Changes to a minibinder against phosphoribosylglycinamide formyltransferase

The binder covers a mostly helical surface of a bacterial phosphoribosylglycinamide formyltransferase, where two helices and their neighboring loops present nonpolar side chains among acidic and basic ones. All structures and effects on binding here come from computational prediction, and none is measured.

Target sequence: MDPLEPLRAICLALPEVEERLSHGEPAWFVRGRRTFVMYADHHHDDRVACWCAAPPGAQGEMVAAEPDRFFRPPYVGHRGWLGVYLDVPVDWAEVRAVVREAYRTVAPKSLVARLEG

Starting binder, 65 residues: MSIEELAEIAQRSRILVYLLAVRMAEEDDEKLTKEIARKMSEEKGEEFLKWVRELAEYIRREARR

In silico complex, binder last:
């Protein structure tokens, strides 16, 4: 299954999310201002992944615990973003939770409150 | 996503557990974690809450470094 479609559906279900291209790949923005998830199709290893904003420490913990599923993405990895491989078996309920937390990391508090309602 | 779905995911997802611990450590907010624990068996719920609290303490200690 093409992982872009379920990822897109998850992102667009969140309040005031817009999809735009960022460096040729789909990315999702809160109110057109702040990206929280980027889709990534690797040219050299043909890996498929997304890069998600994440709270401090999450990247290090997950990459140490499950390196076959999580990685440090380029460009945004120094900001603690979490890379999630999508070309292995994917738990889409878990990805939905990760994307929801990425949204909480960048979104205004008023929009975050709407997640709970 | 229902609390019941979150409780099922929390039993198999290290990242979800860590994210709950971050909210506890940074915002002193145990509400969602307690709701999730309530959807588990009594024994598993107590172990889960203890685990998240221990991770939250670890996160607090690392933040002081």
């Amino acid at each position: 299954m093409d992982p872009l479609e379920p990822l897109r559906a998850i992102c667009l279900a969140l309040p005031e999310v817009e999809e735009r291209l960022s460096h040729g790949e789909p990315a999702w923005f809160v109110r057109g201002r702040r990206t929280f998830v980027m889709y990534a199709d690797h040219h050299h290893d043909d890996r498929v992944a997304c890069w998600c904003a994440a709270p401090p420490g999450a990247q290090g913990e997950m990459v140490a615990a499950e390196p076959d599923r999580f990685f440090r993405p380029p460009y945004v990895g120094h900001r603690g973003w979490l890379g999630v491989y999508l070309d292995v078996p994917v738990d889409w309920a878990e990805v939905r939770a990760v994307v929801r937390e990425a949204y909480r990391t960048v979104a205004p508090k008023s929009l975050v409150a709407r997640l709970e309602g | 996503m229902s609390i019941e779905e979150l409780a099922e995911i929390a039993q198999r997802s290290r990242i979800l557990v860590y994210l709950l611990a971050v909210r506890m450590a940074e915002e002193d907010d145990e509400k969602l974690t307690k709701e999730i624990a309530r959807k588990m068996s009594e024994e598993k719920g107590e172990e889960f809450l203890k685990w998240v609290r221990e991770l939250a303490e670890y996160i607090r200690r690392e933040a002081r470094r």

The binder meets this surface mainly through its first two helices. Each trial alters the baseline, the best design up to that point.

Trial 1 makes Arg14→Lys and Glu26→Phe, and predicted binding moves downward from the baseline. In the binder's second helix, Arg14 forms a salt bridge with target Glu61 and rests against Met62 and Ala65, while Glu26 only grazes target Pro56. The variant has no reliable placement on the target. Lysine keeps the charge but lacks arginine's broad hydrogen-bonding group, which may matter, though either change could be responsible. Neither is kept.

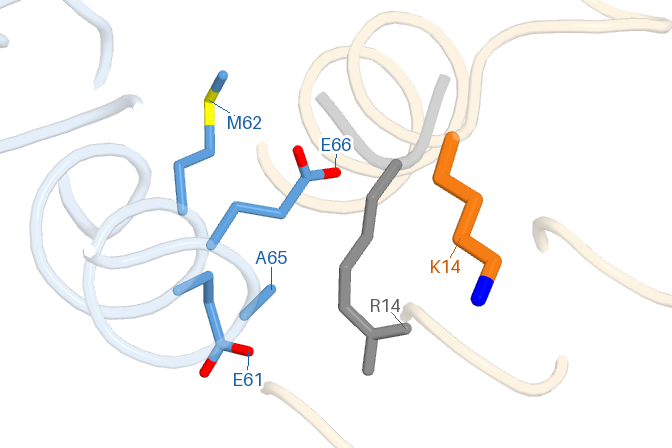
Arg14→Lys near target Glu61, Met62, Ala65 and Glu66, with the old side chain gray, the new one orange and target residues blue. Each close-up shows one of several predicted models, with close polar atoms joined by dashes; the text goes by what most predictions agree on, which may be fewer bonds.

Trial 2, Ile15→Thr, seems to hurt predicted binding. Binder Ile15, in the second helix, sits against target Met62, Phe70, Glu94 and Val98, and with threonine the complex becomes uncertain. Threonine is also branched, but it is smaller and brings a hydroxyl that probably suits this largely nonpolar pocket poorly. Ile15 stays.

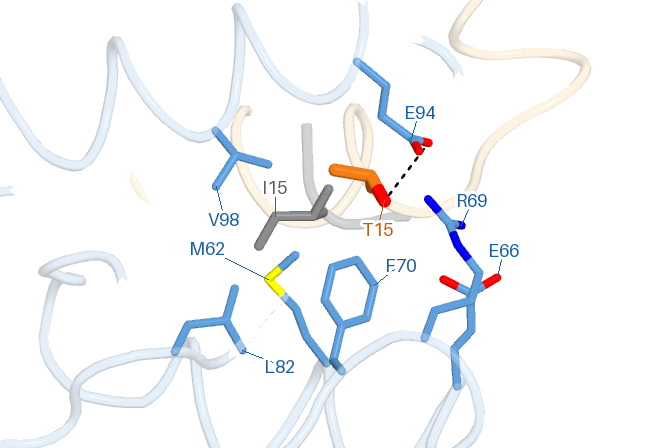
Ile15→Thr among target Met62, Phe70, Glu94 and Val98.

Trial 3 evaluates Leu32→Phe with Trp51→Arg, and the predicted verdict is a gain. These positions, in the binder's third and fourth helices, make no consistent target contact before or after. Elsewhere, binder Arg23 loses its salt bridge to target Glu101, and binder Glu27 comes near the like-charged target Glu116. The contacts do not explain the gain, and neither change can be credited alone. Both enter the baseline.

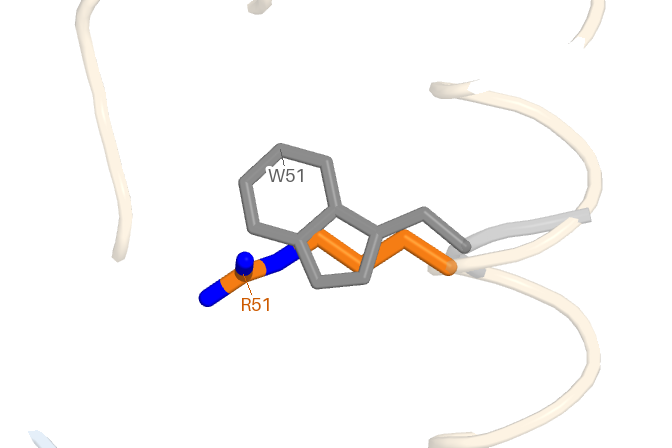
Trp51→Arg, with no target residue near enough to draw.

In trial 4, the complex bearing Leu16→Ile is predicted to be tighter than the baseline. Leu16, in the binder's second helix, only brushes target Ala97, whereas isoleucine settles against both Ala97 and Glu94. Branching closer to the backbone probably puts nonpolar bulk where this target helix can meet it. The change is carried forward.

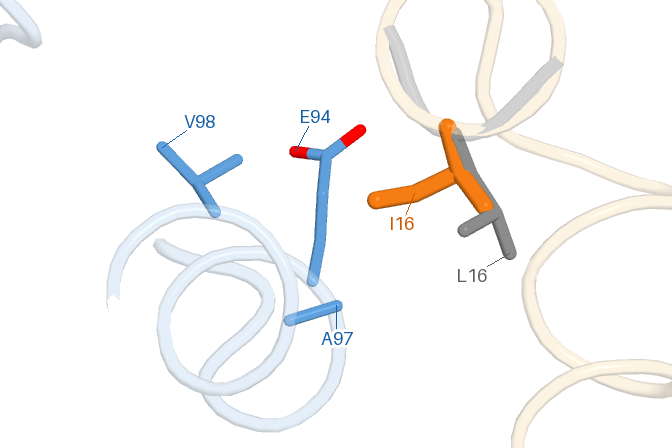
Leu16→Ile beside target Glu94, Ala97 and Val98.

Trial 5 makes Ile3→Pro, and modelled binding moves upward. Neither residue holds a lasting target contact, and binder Arg23 loses a salt bridge that it makes with target Glu116 in the baseline. Proline is often comfortable at the start of a helix, as here in the binder's first, but the contacts offer no explanation. Pro3 is kept.

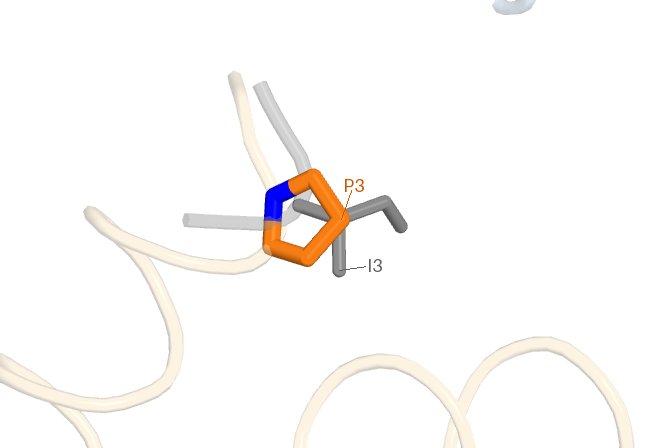
Ile3→Pro, with no target residue within drawing range.

Trial 6, Ile9→Lys with Arg12→Lys, seems to hurt predicted binding badly. In the binder's first helix, Ile9 lies against target Ala93 and Glu94, and Arg12 pairs with target Asp91. The variant has no dependable bound arrangement. A charge replacing a compact nonpolar contact and an altered salt bridge are both plausible causes, and this trial cannot separate them. The baseline stands.

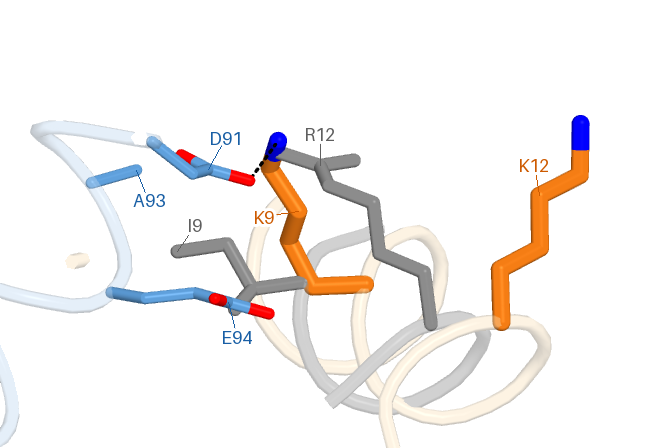
Ile9→Lys and Arg12→Lys near target Asp91, Ala93 and Glu94.

Trial 7 evaluates Ile9→Glu alone, and the predicted verdict is a large loss. Where binder Ile9 covers target Ala93 and Glu94, glutamate leaves the docking unresolved. It likely gives up nonpolar packing while bringing a negative charge close to target Asp91 and Glu94. Ile9 is retained.

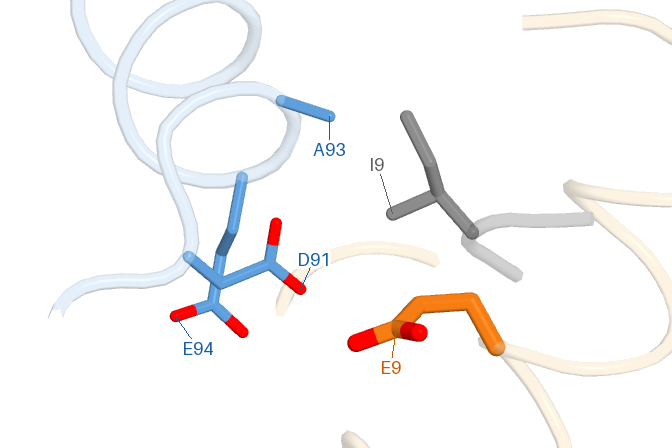
Ile9→Glu facing target Asp91, Ala93 and Glu94.

In trial 8, the complex bearing Met1→Glu is predicted to be much looser than the baseline. At the binder's N-terminus, Met1 lies along target Arg96, Ala97 and Arg100. Glutamate trades that packing for salt bridges to both arginines. Meanwhile, binder Glu5 loses its own bridge to Arg96, and binder Tyr18 loses contact with target Met62. Exposed charge pairs apparently do not repay the loss of methionine's fit along the arginine stems. The change is dropped.

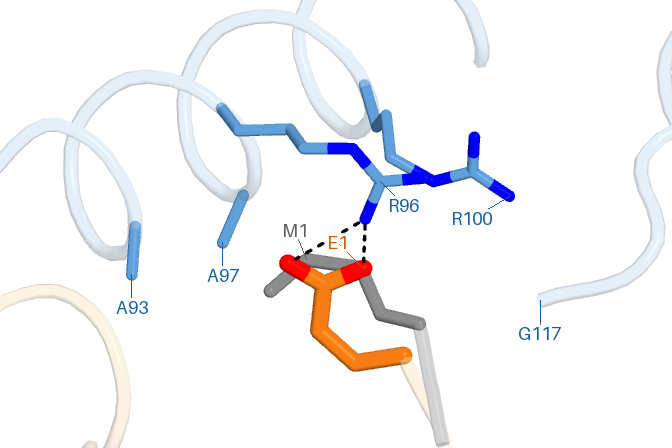
Met1→Glu beside target Arg96, Ala97 and Arg100.

Trial 9 makes Ile9→Val, and predicted binding moves neither up nor down to any clear degree. Valine touches target Ala93 and Glu94 just as isoleucine does, suggesting that a slightly smaller branched side chain covers this spot adequately. The baseline keeps Ile9.

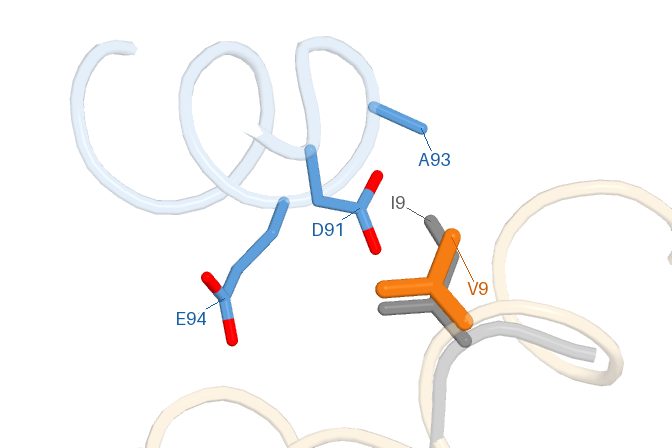
Ile9→Val next to target Asp91, Ala93 and Glu94.

Trial 10, Ile9→Tyr with Ile15→Arg, seems very damaging to predicted binding. The two binder isoleucines cover target Ala93 and Glu94 and the pocket around Met62, Phe70 and Val98, and without them no trustworthy complex emerges. Tyrosine may be too bulky at position 9, and arginine would push a long, charged side chain into mostly nonpolar surroundings. Their separate effects are unknown, and both are discarded.

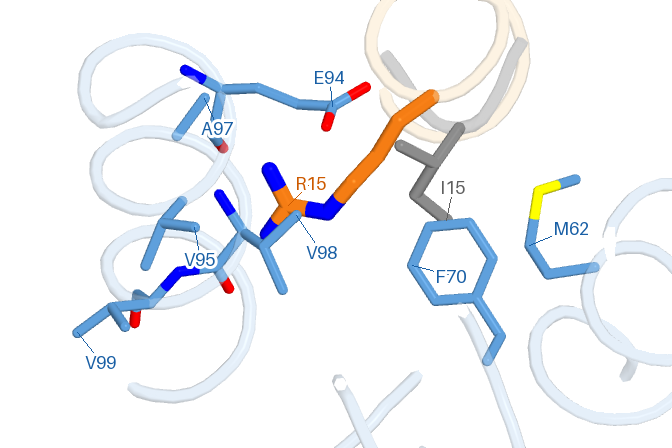
Ile15→Arg laid onto the earlier design's pose, among target Met62, Phe70, Glu94 and Val98.

Trial 11 evaluates Arg12→Tyr with Arg14→Ile, and the predicted verdict is a large loss. Binder Arg12 pairs with target Asp91, while Arg14, resting on target Met62 and Ala65, now pairs with Glu66. The variant's position on the target is uncertain. Neither replacement can form a salt bridge, so lost charge pairing is a reasonable explanation, although neither arginine is tested alone. Both arginines stay.

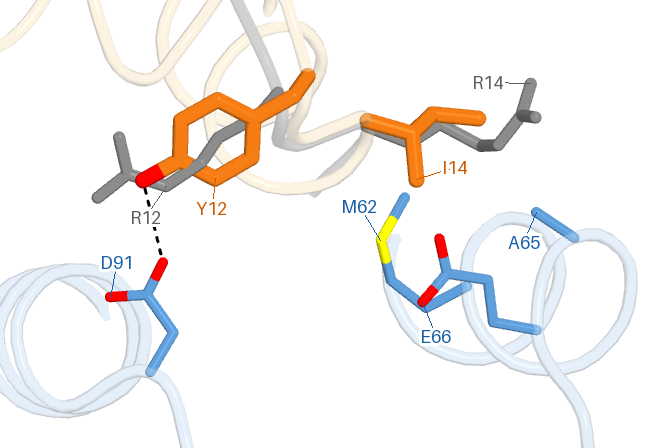
Arg12→Tyr and Arg14→Ile near target Met62, Ala65, Glu66 and Asp91.

In trial 12, the complex bearing Arg23→Tyr is expected to be far looser than the baseline. In the current baseline, Arg23 of the binder's second helix again bridges to target Glu101, and it lies against target Arg104 despite their shared charge. Tyrosine keeps only the packing on Arg104. Binder Met1 also loses target Arg100, and binder Arg14 loses target Glu66. The cost may reflect a wider shift of the binder, since the Glu101 bridge disappears in trial 3 without a net penalty. Arg23 remains.

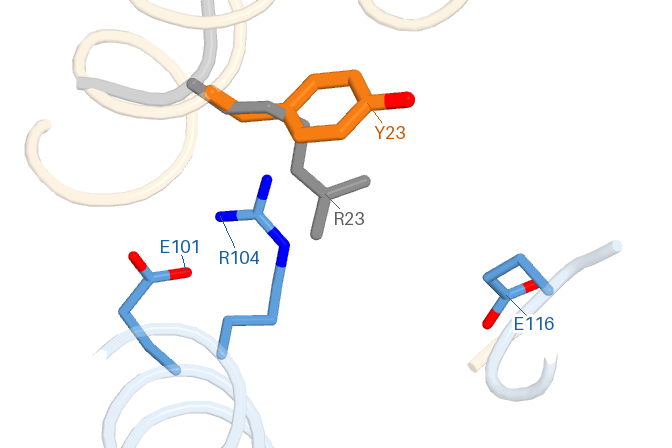
Arg23→Tyr beside target Glu101, Arg104 and Glu116.

Trial 13 makes Ile9→Leu and Ser13→Phe, and modelled binding stays about level. Leucine preserves the contacts with target Ala93 and Glu94. Ser13, in the loop between the binder's first two helices, touches and hydrogen-bonds to target Glu94, whereas phenylalanine lies against Asp91 and Glu94 without that bond. Binder Arg14 loses its bridge to target Glu66, and binder Ile16 loses target Glu94 and Ala97. The ring's new packing may offset these losses. Neither change is adopted.

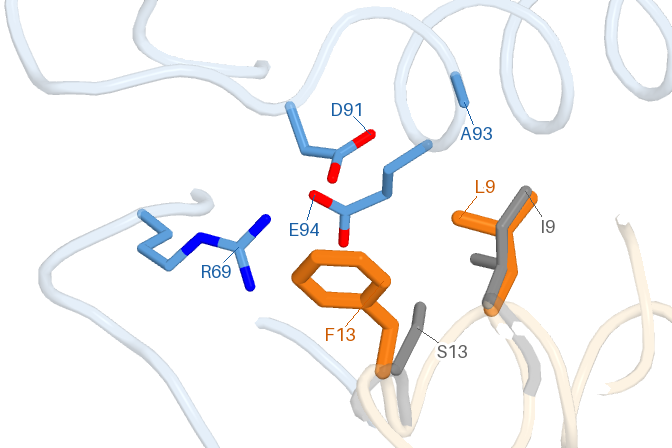
Ile9→Leu and Ser13→Phe near target Asp91, Ala93 and Glu94.

Trial 14, Ile15→Val with Leu19→Phe, seems to help predicted binding. Valine keeps target Met62, Phe70 and Glu94 but no longer reaches Val98. One turn along the binder's second helix, phenylalanine meets the same target residues as leucine: Pro55, Val98 and Glu101. The larger ring may fill space that the smaller valine leaves, though neither change is isolated. Valine closely resembles threonine in shape, which points to polarity as the trouble in trial 2. Both changes join the baseline.

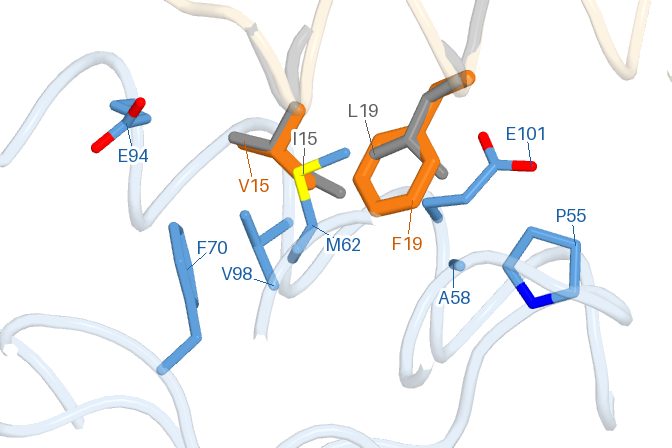
Ile15→Val and Leu19→Phe among target Pro55, Met62, Phe70, Glu94, Val98 and Glu101.

Trial 15 evaluates Met1→Trp, and the predicted verdict is a large loss. Tryptophan retains methionine's contacts with target Ala97 and Arg100 but loses Arg96. Taken with trial 8, this suggests that the site favors a slender, flexible, nonpolar chain over either a charge or a rigid ring. Met1 stays.

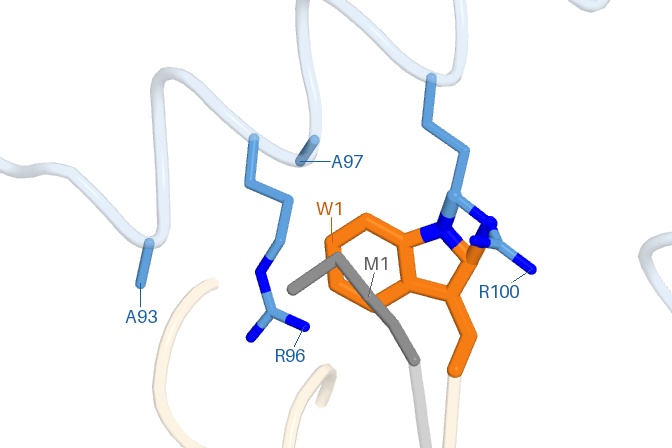
Met1→Trp beside target Arg96, Ala97 and Arg100.

In trial 16, the complex bearing Tyr18→Lys is predicted to be much looser than the baseline. From the binder's second helix, Tyr18 spreads across target Gly57, Ala58, Glu61 and Met62 and hydrogen-bonds to the backbone of Pro56. With lysine, no well-defined complex is found. Although it could in principle pair with Glu61, lysine probably cannot replace a flat ring anchored by its hydroxyl. Tyr18 is retained.

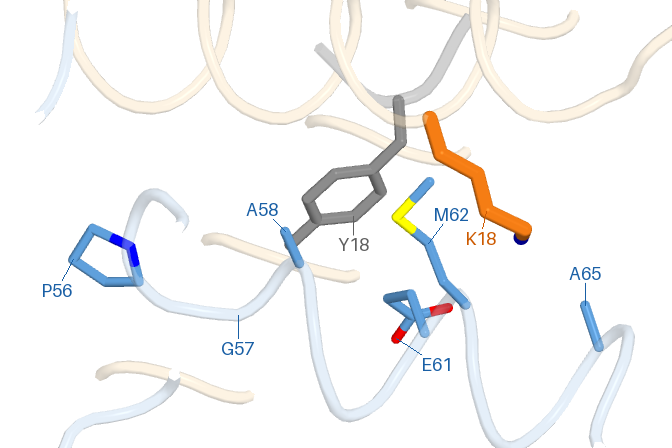
Tyr18→Lys near target Pro56, Gly57, Ala58, Glu61 and Met62.

The best design overall comes from trial 14 and carries Ile3→Pro, Ile15→Val, Leu16→Ile, Leu19→Phe, Leu32→Phe and Trp51→Arg. It is predicted to bind far better than the starting design, with a confidently modelled interface. In this complex, binder Phe32 does touch target Gly117, and binder Arg23 hydrogen-bonds to the backbone of Gly117.

Final binder: MSPEELAEIAQRSRVIVYFLAVRMAEEDDEKFTKEIARKMSEEKGEEFLKRVRELAEYIRREARR

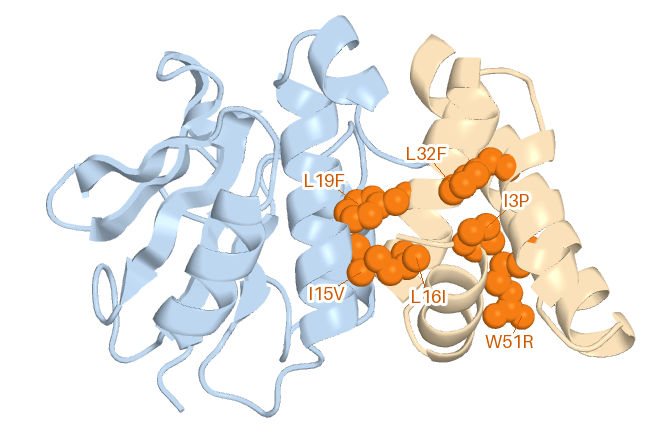
The whole final complex, with the target pale blue, the binder pale orange and side chains that differ from the start as orange spheres.

The predictions favor a nonpolar center supplied by the binder's second helix. That means a branched hydrocarbon side chain at position 15 against target Met62 and Phe70, with valine there and phenylalanine at 19 the best pairing tried. Isoleucine at 16 meets target Glu94 and Ala97, and tyrosine at 18 covers the target from Pro56 to Met62. Nearer the binder's N-terminus, position 9 suits a medium aliphatic residue over target Ala93 and Glu94, and position 1 suits methionine along target Arg96, Ala97 and Arg100.

Around this center, the predictions favor keeping binder Arg23, and also Arg12 and Arg14 opposite the target's acidic residues, though the evidence for those two comes only from paired changes. They argue against polar or charged replacements at 9 and 15, glutamate or tryptophan at 1, lysine at 18 and tyrosine at 23. On this surface, nearby charge alone is a poor reason to give up a well-fitted nonpolar contact.